Client: What surface does this minibinder cover on its target, the bacterial divalent-cation tolerance protein CutA?

The target sequence is: MRDAFWVYVTAENEAEAKLIAKTVVEERLAACANLLGGIQSIYWWEGKVCEGEEVALVLKTSNARKTELIDRIKQLHSYDCPCIVCLPIADGNPGFLSWIAAETS

The 79-residue starting binder is: NRPRREAREFAEEVEEGVEAVRANLHSSPEERAEVKARIRDLIVKANQKIKATKGDPELHEIFRQLQAELLEALEEIEQ

This is the structural model for those sequences.
């Protein structure tokens, strides 16, 4: 069973992405954050195809913190239904994966 | 008008928080951390009000503007 998670989040703007990233890392809910920069989003919303600009970020966390991390991001996020998607990390550098668990314990 | 009174009261909290940021830009790391935590809590409150006022465009925009001010203040003290 994999104990580390790659968490993809989109935020309304860069300030919100930085808020989320710094808050959850400082609180030990994520071991690190990668701010990927601006993206263009195309999506269905209320029966229409919408377009917008957003900011993407990736967080790395442990299984132990995953649920609390999601809840905290929801509080910090201005959207009602923010994109927060968790993918288990299937494999990787063992030292890095161990570091994720150590920094989120 | 209860919704307008609550918006003015929250705007006062936001103003106080922003003033605390400006008073502490060069304070100790510990003092800055306390102010940052306070601003983050206000942002959480602002987000709740934004979500709760989607049916009231005037109040919704007020809370979005207050949230933007809090984000700007947070960036200043994190510089």
């Amino acid at each position: 069973m994999r104990d580390a998670f790659w968490v993809y989040v989109t935020a309304e703007n860069e300030a919100e992405a930085k808020l989320i990233a710094k808050t959850v890392v400082e609180e030990r809910l994520a071991a690190c954050a990668n701010l990927l920069g601006g993206i263009q989003s195309i999506y269905w919303w209320e029966g229409k195809v919408c377009e917008g600009e957003e900011v993407a970020l990736v967080l790395k966390t442990s299984n132990a913190r995953k649920t609390e991390l999601i809840d905290r991001i929801k509080q910090l996020h201005s959207y009602d239904c923010p994109c927060i998607v968790c993918l288990p990390i299937a494999d990787g550098n063992p030292g890095f994966l161990s570091w994720i668990a150590a920094e989120t314990s | 008008n209860r919704p307008r009174r609550e918006a003015r009261e929250f705007a006062e909290e936001v103003e106080e928080g922003v003033e605390a940021v400006r008073a502490n830009l060069h304070s100790s790391p510990e003092e800055r951390a306390e102010v940052k935590a306070r601003i983050r809590d206000l942002i959480v409150k602002a987000n709740q009000k934004i979500k709760a006022t989607k049916g009231d465009p005037e109040l919704h925009e007020i809370f979005r503007q207050l949230q933007a001010e809090l984000l700007e203040a947070l960036e200043e003290i994190e510089q």

Consultant: It covers two CutA helices and the adjoining loops. One helix presents hydrophobic A15 and L19 among polar residues such as K22, T23 and E26. The other ends at Q75 and L76, leading into a loop from H77 to D80. The binder lays its second and third helices across this surface. All structures and binding outcomes here are computed, not measured. Each candidate is compared with the baseline, meaning the best design so far.

Client: What happens with the binder edits R40E and K51Y?

Consultant: They are predicted to destabilize the complex greatly, so the starting design remains the baseline. On binder helix 2, R40 forms a salt bridge with target E26, while K51 hydrogen-bonds to the backbone of target K74 and H77. Glutamate would face a like charge, and tyrosine lacks lysine's amino group. Either could be responsible, since the candidate has no reliable placement on CutA.

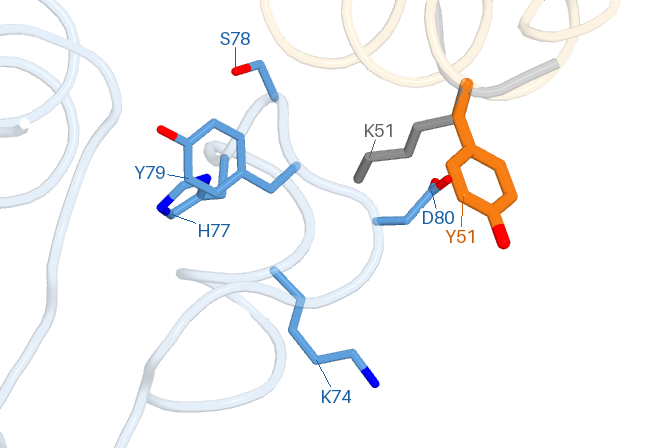
Binder edit K51Y laid onto the baseline pose near target K74, H77 and D80, with the old side chain gray, the new one orange and target residues blue. These views use one predicted model apiece and draw its polar contacts as dashes; the text follows the consensus of the predictions, so the two can differ.

Client: And E78Q by itself?

Consultant: It scores below the baseline and is dropped. E78, on binder helix 3, rests against target K22 and forms a salt bridge with it. Glutamine only grazes target K22 and E26, and binder L71 loses contact with target A15. Binder K51 gains a hydrogen bond to the backbone of target Y79, but that apparently does not make up for losing the charge pair.

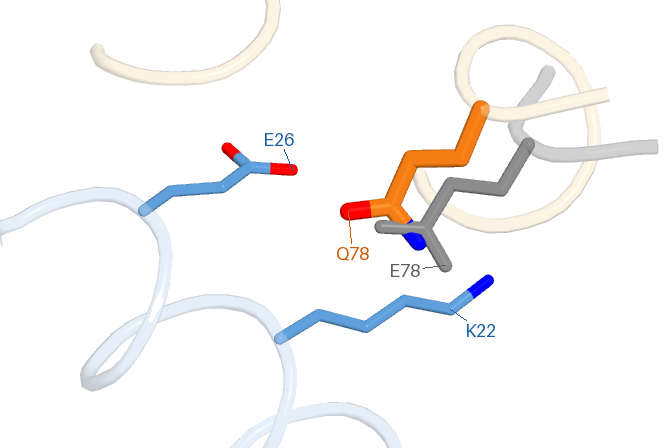
Binder edit E78Q beside target K22 and E26.

Client: How does R40L with R64D fare?

Consultant: Far below the baseline. Leucine cannot reproduce binder R40's hydrogen bond to target T23 or its salt bridge to E26. On binder helix 3, R64 pairs with target E12, which aspartate would tend to repel. Both edits remove a complementary charge, a plausible reason why no convincing bound arrangement emerges.

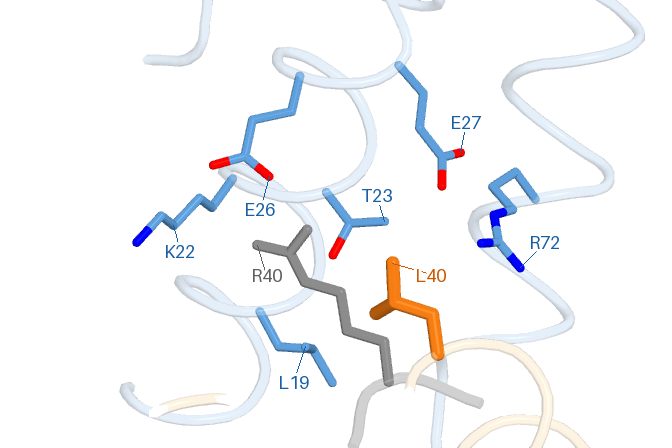
Binder edit R40L with target L19, T23 and E26.

Client: What about V44I and K51G?

Consultant: This pair is predicted to impair binding severely, leaving the binder's position uncertain. In the baseline, binder V44 lies against target Q75, and K51 reaches along target S78 and D80. Isoleucine adds only a little bulk, whereas glycine removes the entire lysine side chain and can weaken a helix. I suspect the glycine, though the edits are not separated.

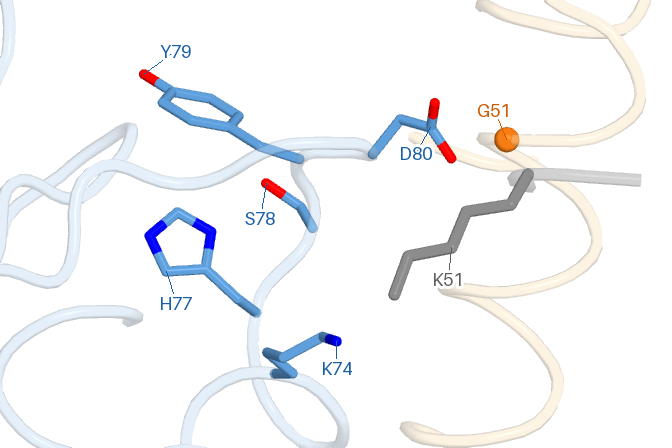
Binder edit K51G near target K74 and H77 through D80.

Client: Suppose the edits are R40I and N47F?

Consultant: The candidate scores far below the baseline. N47, on binder helix 2, hydrogen-bonds to the backbone of target Q75 and L76. The end of a helix typically exposes carbonyl oxygens that an amide can satisfy and a phenyl ring cannot. Isoleucine likewise lacks binder R40's polar groups. With no dependable model of this complex, these explanations remain inferences.

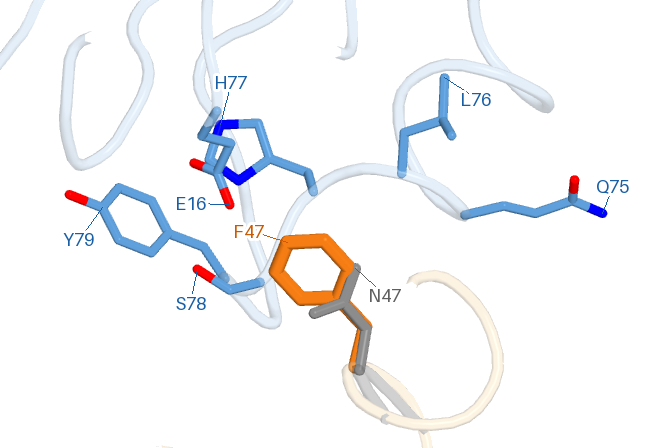
Binder edit N47F overlaid on the baseline pose beside target Q75, L76, H77 and S78.

Client: What do A37Q and R64K do?

Consultant: They are predicted to stabilize the complex, and both enter the baseline. A37, on binder helix 2, has no steady target contact, while glutamine brushes target E27 and R72. Lysine at binder position 64 preserves the salt bridge to target E12, and binder N47 gains contact with target H77. Extending a polar side chain while conserving the charge pair may help, but neither edit can take the credit alone.

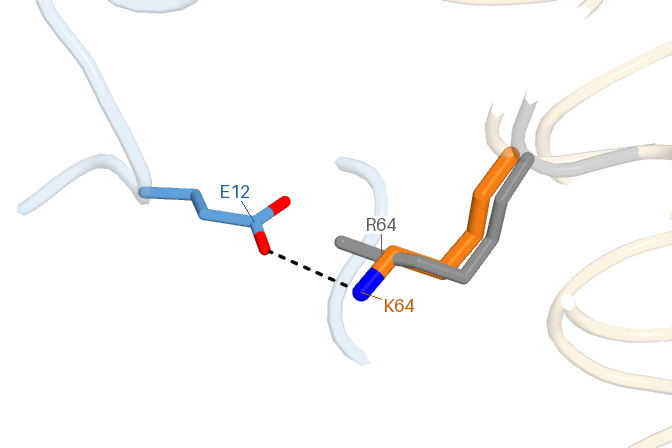
Binder edit R64K opposite target E12.

Client: How about F10L?

Consultant: It scores above the baseline and is carried forward. Position 10 is on binder helix 1, where neither residue makes steady contact with CutA. Elsewhere, binder N47 gains a hydrogen bond to the backbone of target H77, while binder K36 loses a salt bridge to target E26. Leucine might adjust how the binder's helices fit together, but the contacts offer no direct explanation.

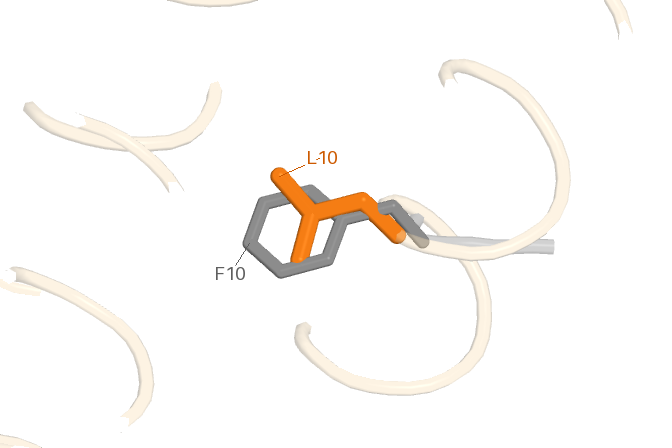
Binder edit F10L, with no target residue close enough to draw.

Client: Where does R40E with I43M land?

Consultant: Far below the baseline, and neither edit stays. Glutamate again replaces the arginine that engages target T23 and E26, putting acid opposite acid. I43, on binder helix 2, sits against target L19, and methionine keeps that position hydrophobic but makes it more flexible. Charge reversal seems the likelier problem, although the predicted arrangement is too uncertain to confirm it.

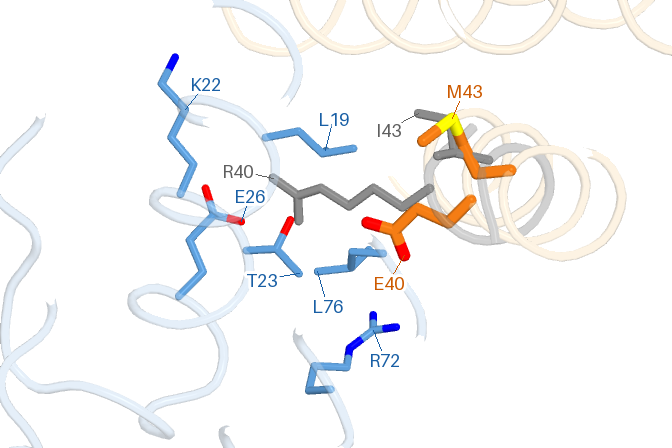
Binder edits R40E and I43M near target L19, T23 and E26.

Client: And V44F together with I50W?

Consultant: They are predicted to destabilize the complex greatly. On binder helix 2, V44 fits against target Q75, and I50 just reaches target S78. The candidate finds no well-defined binding position. Large aromatic side chains may crowd this part of the interface and hold the helix away from the target backbone.

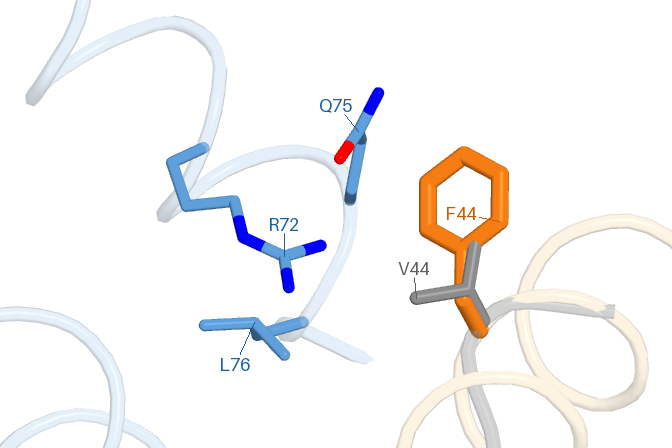
Binder edit V44F placed on the baseline pose near target R72, Q75 and L76.

Client: What is the prediction for K51L and E78F?

Consultant: Binding is predicted to be severely impaired. Leucine cannot supply binder K51's hydrogen bonds to the backbone of target K74 and H77, and phenylalanine cannot replace binder E78's salt bridge to target K22. The new contacts cannot be read reliably, but hydrophobic surface appears a poor substitute for these polar interactions.

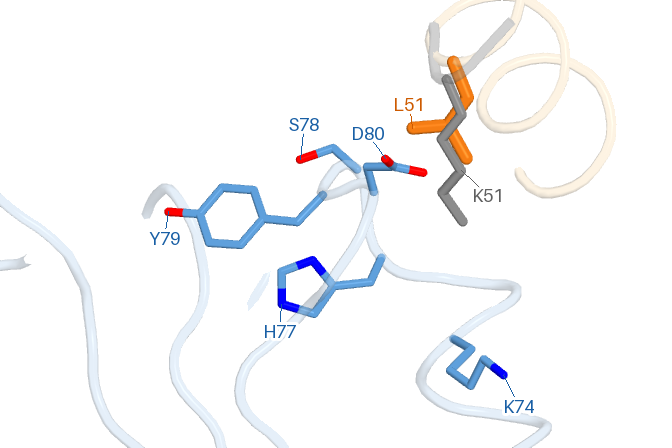
Binder edit K51L beside target K74, H77 and D80.

Client: How do P3G and Q67K compare?

Consultant: They score far below the baseline. Q67, on binder helix 3, only skims target E16 and S78, whereas lysine forms a salt bridge with E16. Binder K36 and K51 also gain polar contacts. However, binder N47 loses its hydrogen bond to target H77 and its packing against H77 and S78, which may outweigh the gains. Binder position 3 has no steady target contact either way, though glycine could loosen helix 1.

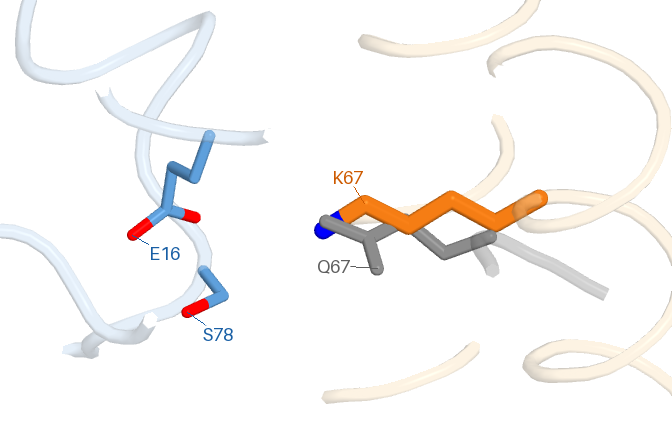
Binder edit Q67K with target E16 and S78.

Client: And Q67Y alone?

Consultant: It is predicted to impair binding, so glutamine stays. Tyrosine lies against target E16 and S78 and hydrogen-bonds to E16 and the L76 backbone. Binder K36 and L71 gain contacts too, but binder N47 loses its packing with target H77, as does K51 with target Y79. The ring may be making its own contacts at the expense of the fit along the target loop.

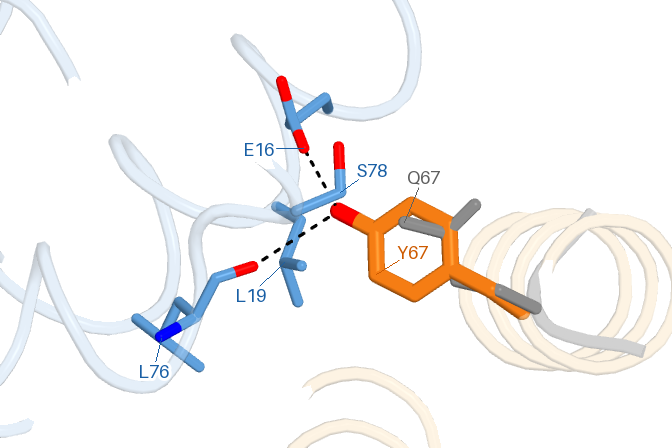
Binder edit Q67Y among target E16, L19, L76 and S78.

Client: What does G55K do?

Consultant: This candidate scores below the baseline. Position 55 lies in a binder loop, with no steady target contact before or after, yet binder N47 loses its hydrogen bond to the backbone of target H77. Glycine allows backbone angles that lysine disfavors, so an indirect effect through the loop's shape is possible.

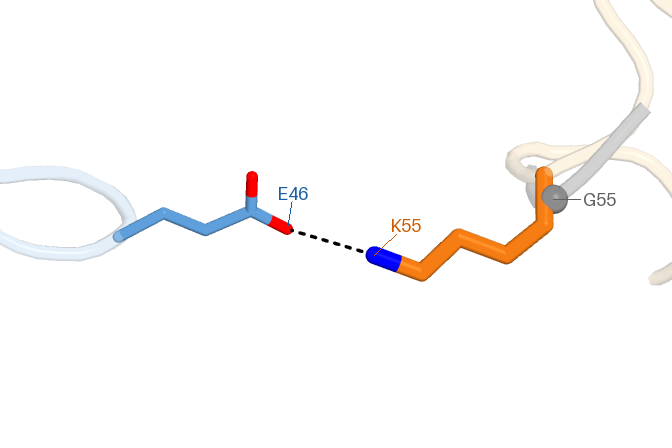
Binder edit G55K with target E46.

Client: What about N47Y?

Consultant: That edit alone is predicted to destabilize the complex greatly. Baseline N47 hydrogen-bonds to the backbone of target Q75, L76 and H77 and nestles against H77 and S78. With tyrosine, no trustworthy binding mode appears. Its hydroxyl can donate a hydrogen bond, but probably sits too far out, on too bulky a ring, to replace the compact amide.

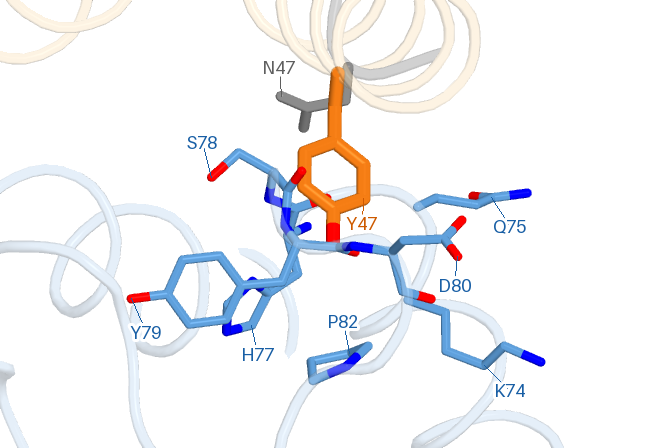
Binder edit N47Y superimposed on the baseline pose near target Q75, H77 and S78.

Client: And N47L paired with E78T?

Consultant: The pair scores far below the baseline, with the binder's placement unresolved. Leucine is close to asparagine in size, but its side chain cannot hydrogen-bond to the target backbone. Threonine would relieve binder E78's closeness to the like-charged target E26, yet gives up the salt bridge to target K22. Either loss could contribute.

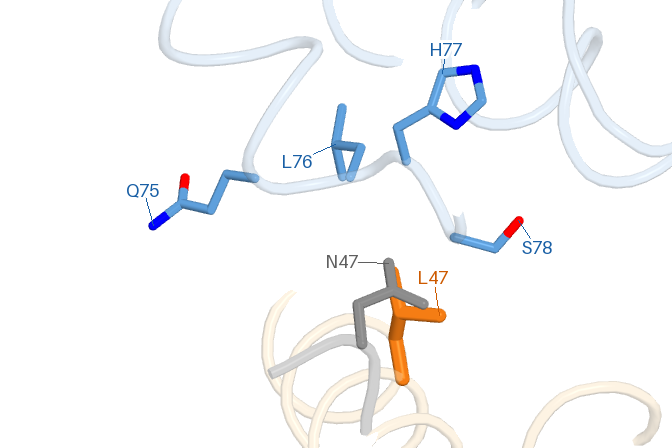
Binder edit N47L beside target Q75 through S78.

Client: How does K51D fare?

Consultant: It is predicted to impair binding severely. Binder K51 hydrogen-bonds to the backbone of target K74 and H77 and runs alongside S78, Y79 and D80. The aspartate candidate has no credible docked position. Its short, acidic side chain cannot donate those bonds and is probably unwelcome near the target's backbone carbonyls and D80. Here the effect belongs to position 51 alone.

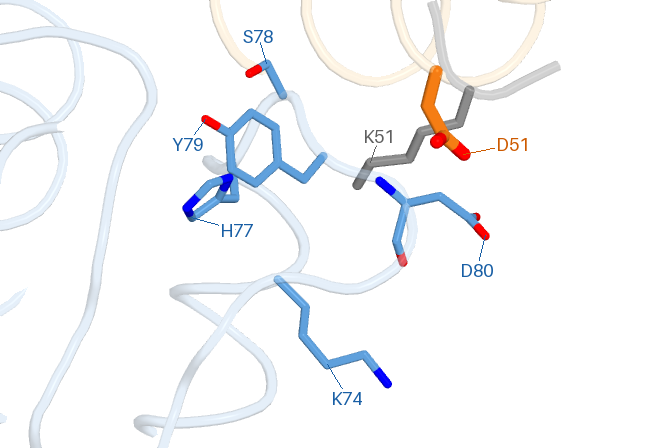
Binder edit K51D near target K74, H77, Y79 and D80.

Client: What happens with F63H and L74I?

Consultant: They are predicted to improve binding, and both join the baseline. On binder helix 3, L74 makes only glancing contact with target L19 in the preceding baseline, while isoleucine settles against it. Binder L71 gains contact with target E16, and binder K36 regains its salt bridge to target E26. A better hydrophobic fit is plausible, but F63H could contribute indirectly, even though neither residue there steadily touches CutA.

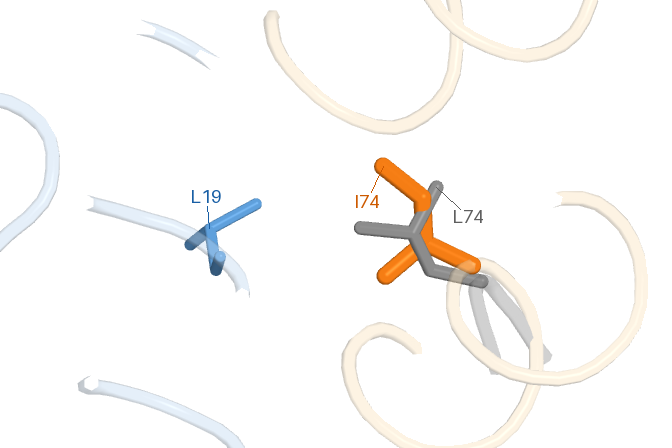
Binder edit L74I beside target L19.

Client: What about N47L with I50P?

Consultant: These score far below the baseline and are not kept. Leucine removes binder N47's ability to bond to the backbone of target Q75 and L76. Binder I50 has only marginal contact with target S78, but proline could distort helix 2 right beside K51. The modelled complex is too uncertain to distinguish these effects.

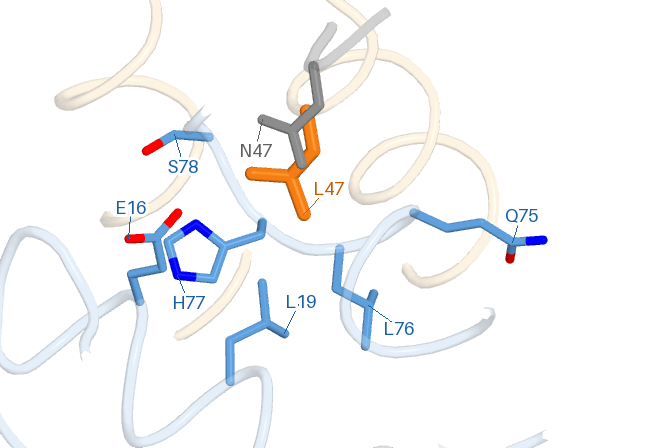
Binder edit N47L with target Q75, L76, H77 and S78.

Client: And Q37W with V44T?

Consultant: They are predicted to destabilize the complex greatly. Tryptophan loses binder Q37's light contact with target E27 and R72. Threonine maintains binder V44's contact with target Q75, and binder K54 gains packing against target D80. These modest changes do not explain so large a drop.

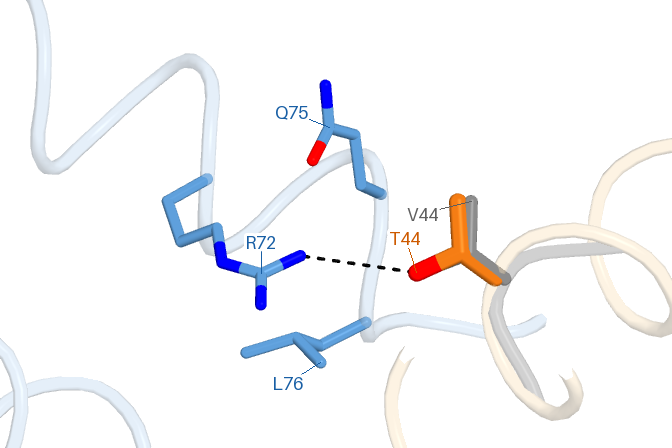
Binder edit V44T near target R72, Q75 and L76.

Client: Which design comes out best overall?

Consultant: The one carrying F10L, A37Q, F63H, R64K and L74I. It scores far above the start, and its interface is predicted with confidence.

Its sequence is: NRPRREARELAEEVEEGVEAVRANLHSSPEERAEVKQRIRDLIVKANQKIKATKGDPELHEIHKQLQAELLEAIEEIEQ

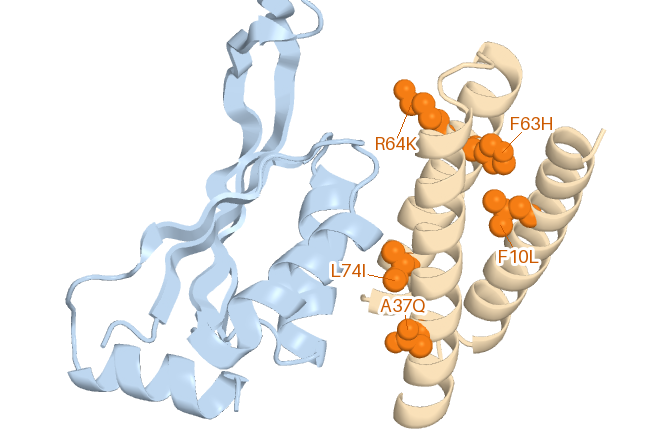
The final complex, with CutA pale blue, the binder pale orange and side chains that differ from the start shown as orange spheres.

Client: So what does this target want from a binder?

Consultant: On binder helix 2, the predictions favor hydrogen-bond donors that fit the target backbone from K74 to H77: a compact asparagine at 47 and a long, positive lysine at 51. Single edits support both. They also favor arginine at 40, facing target T23 and E26, although that evidence comes from paired edits. Binder K36 also pairs with target E26, and a small valine at 44 fits against target Q75.

Around target L19, the favored design places aliphatic side chains at binder positions 43, 71 and 74. Beside that patch, the predictions prefer glutamate at binder position 78 to pair with target K22.

They disfavor acids at binder positions 40 and 51, aromatic rings at 47 and replacing loop G55 with lysine. Less certainly, they argue against bulky rings at 44 and 50 and against glycine or proline within helix 2. Extra contacts from position 67 bring no predicted benefit in candidates that disturb the fit of binder N47 against the target loop.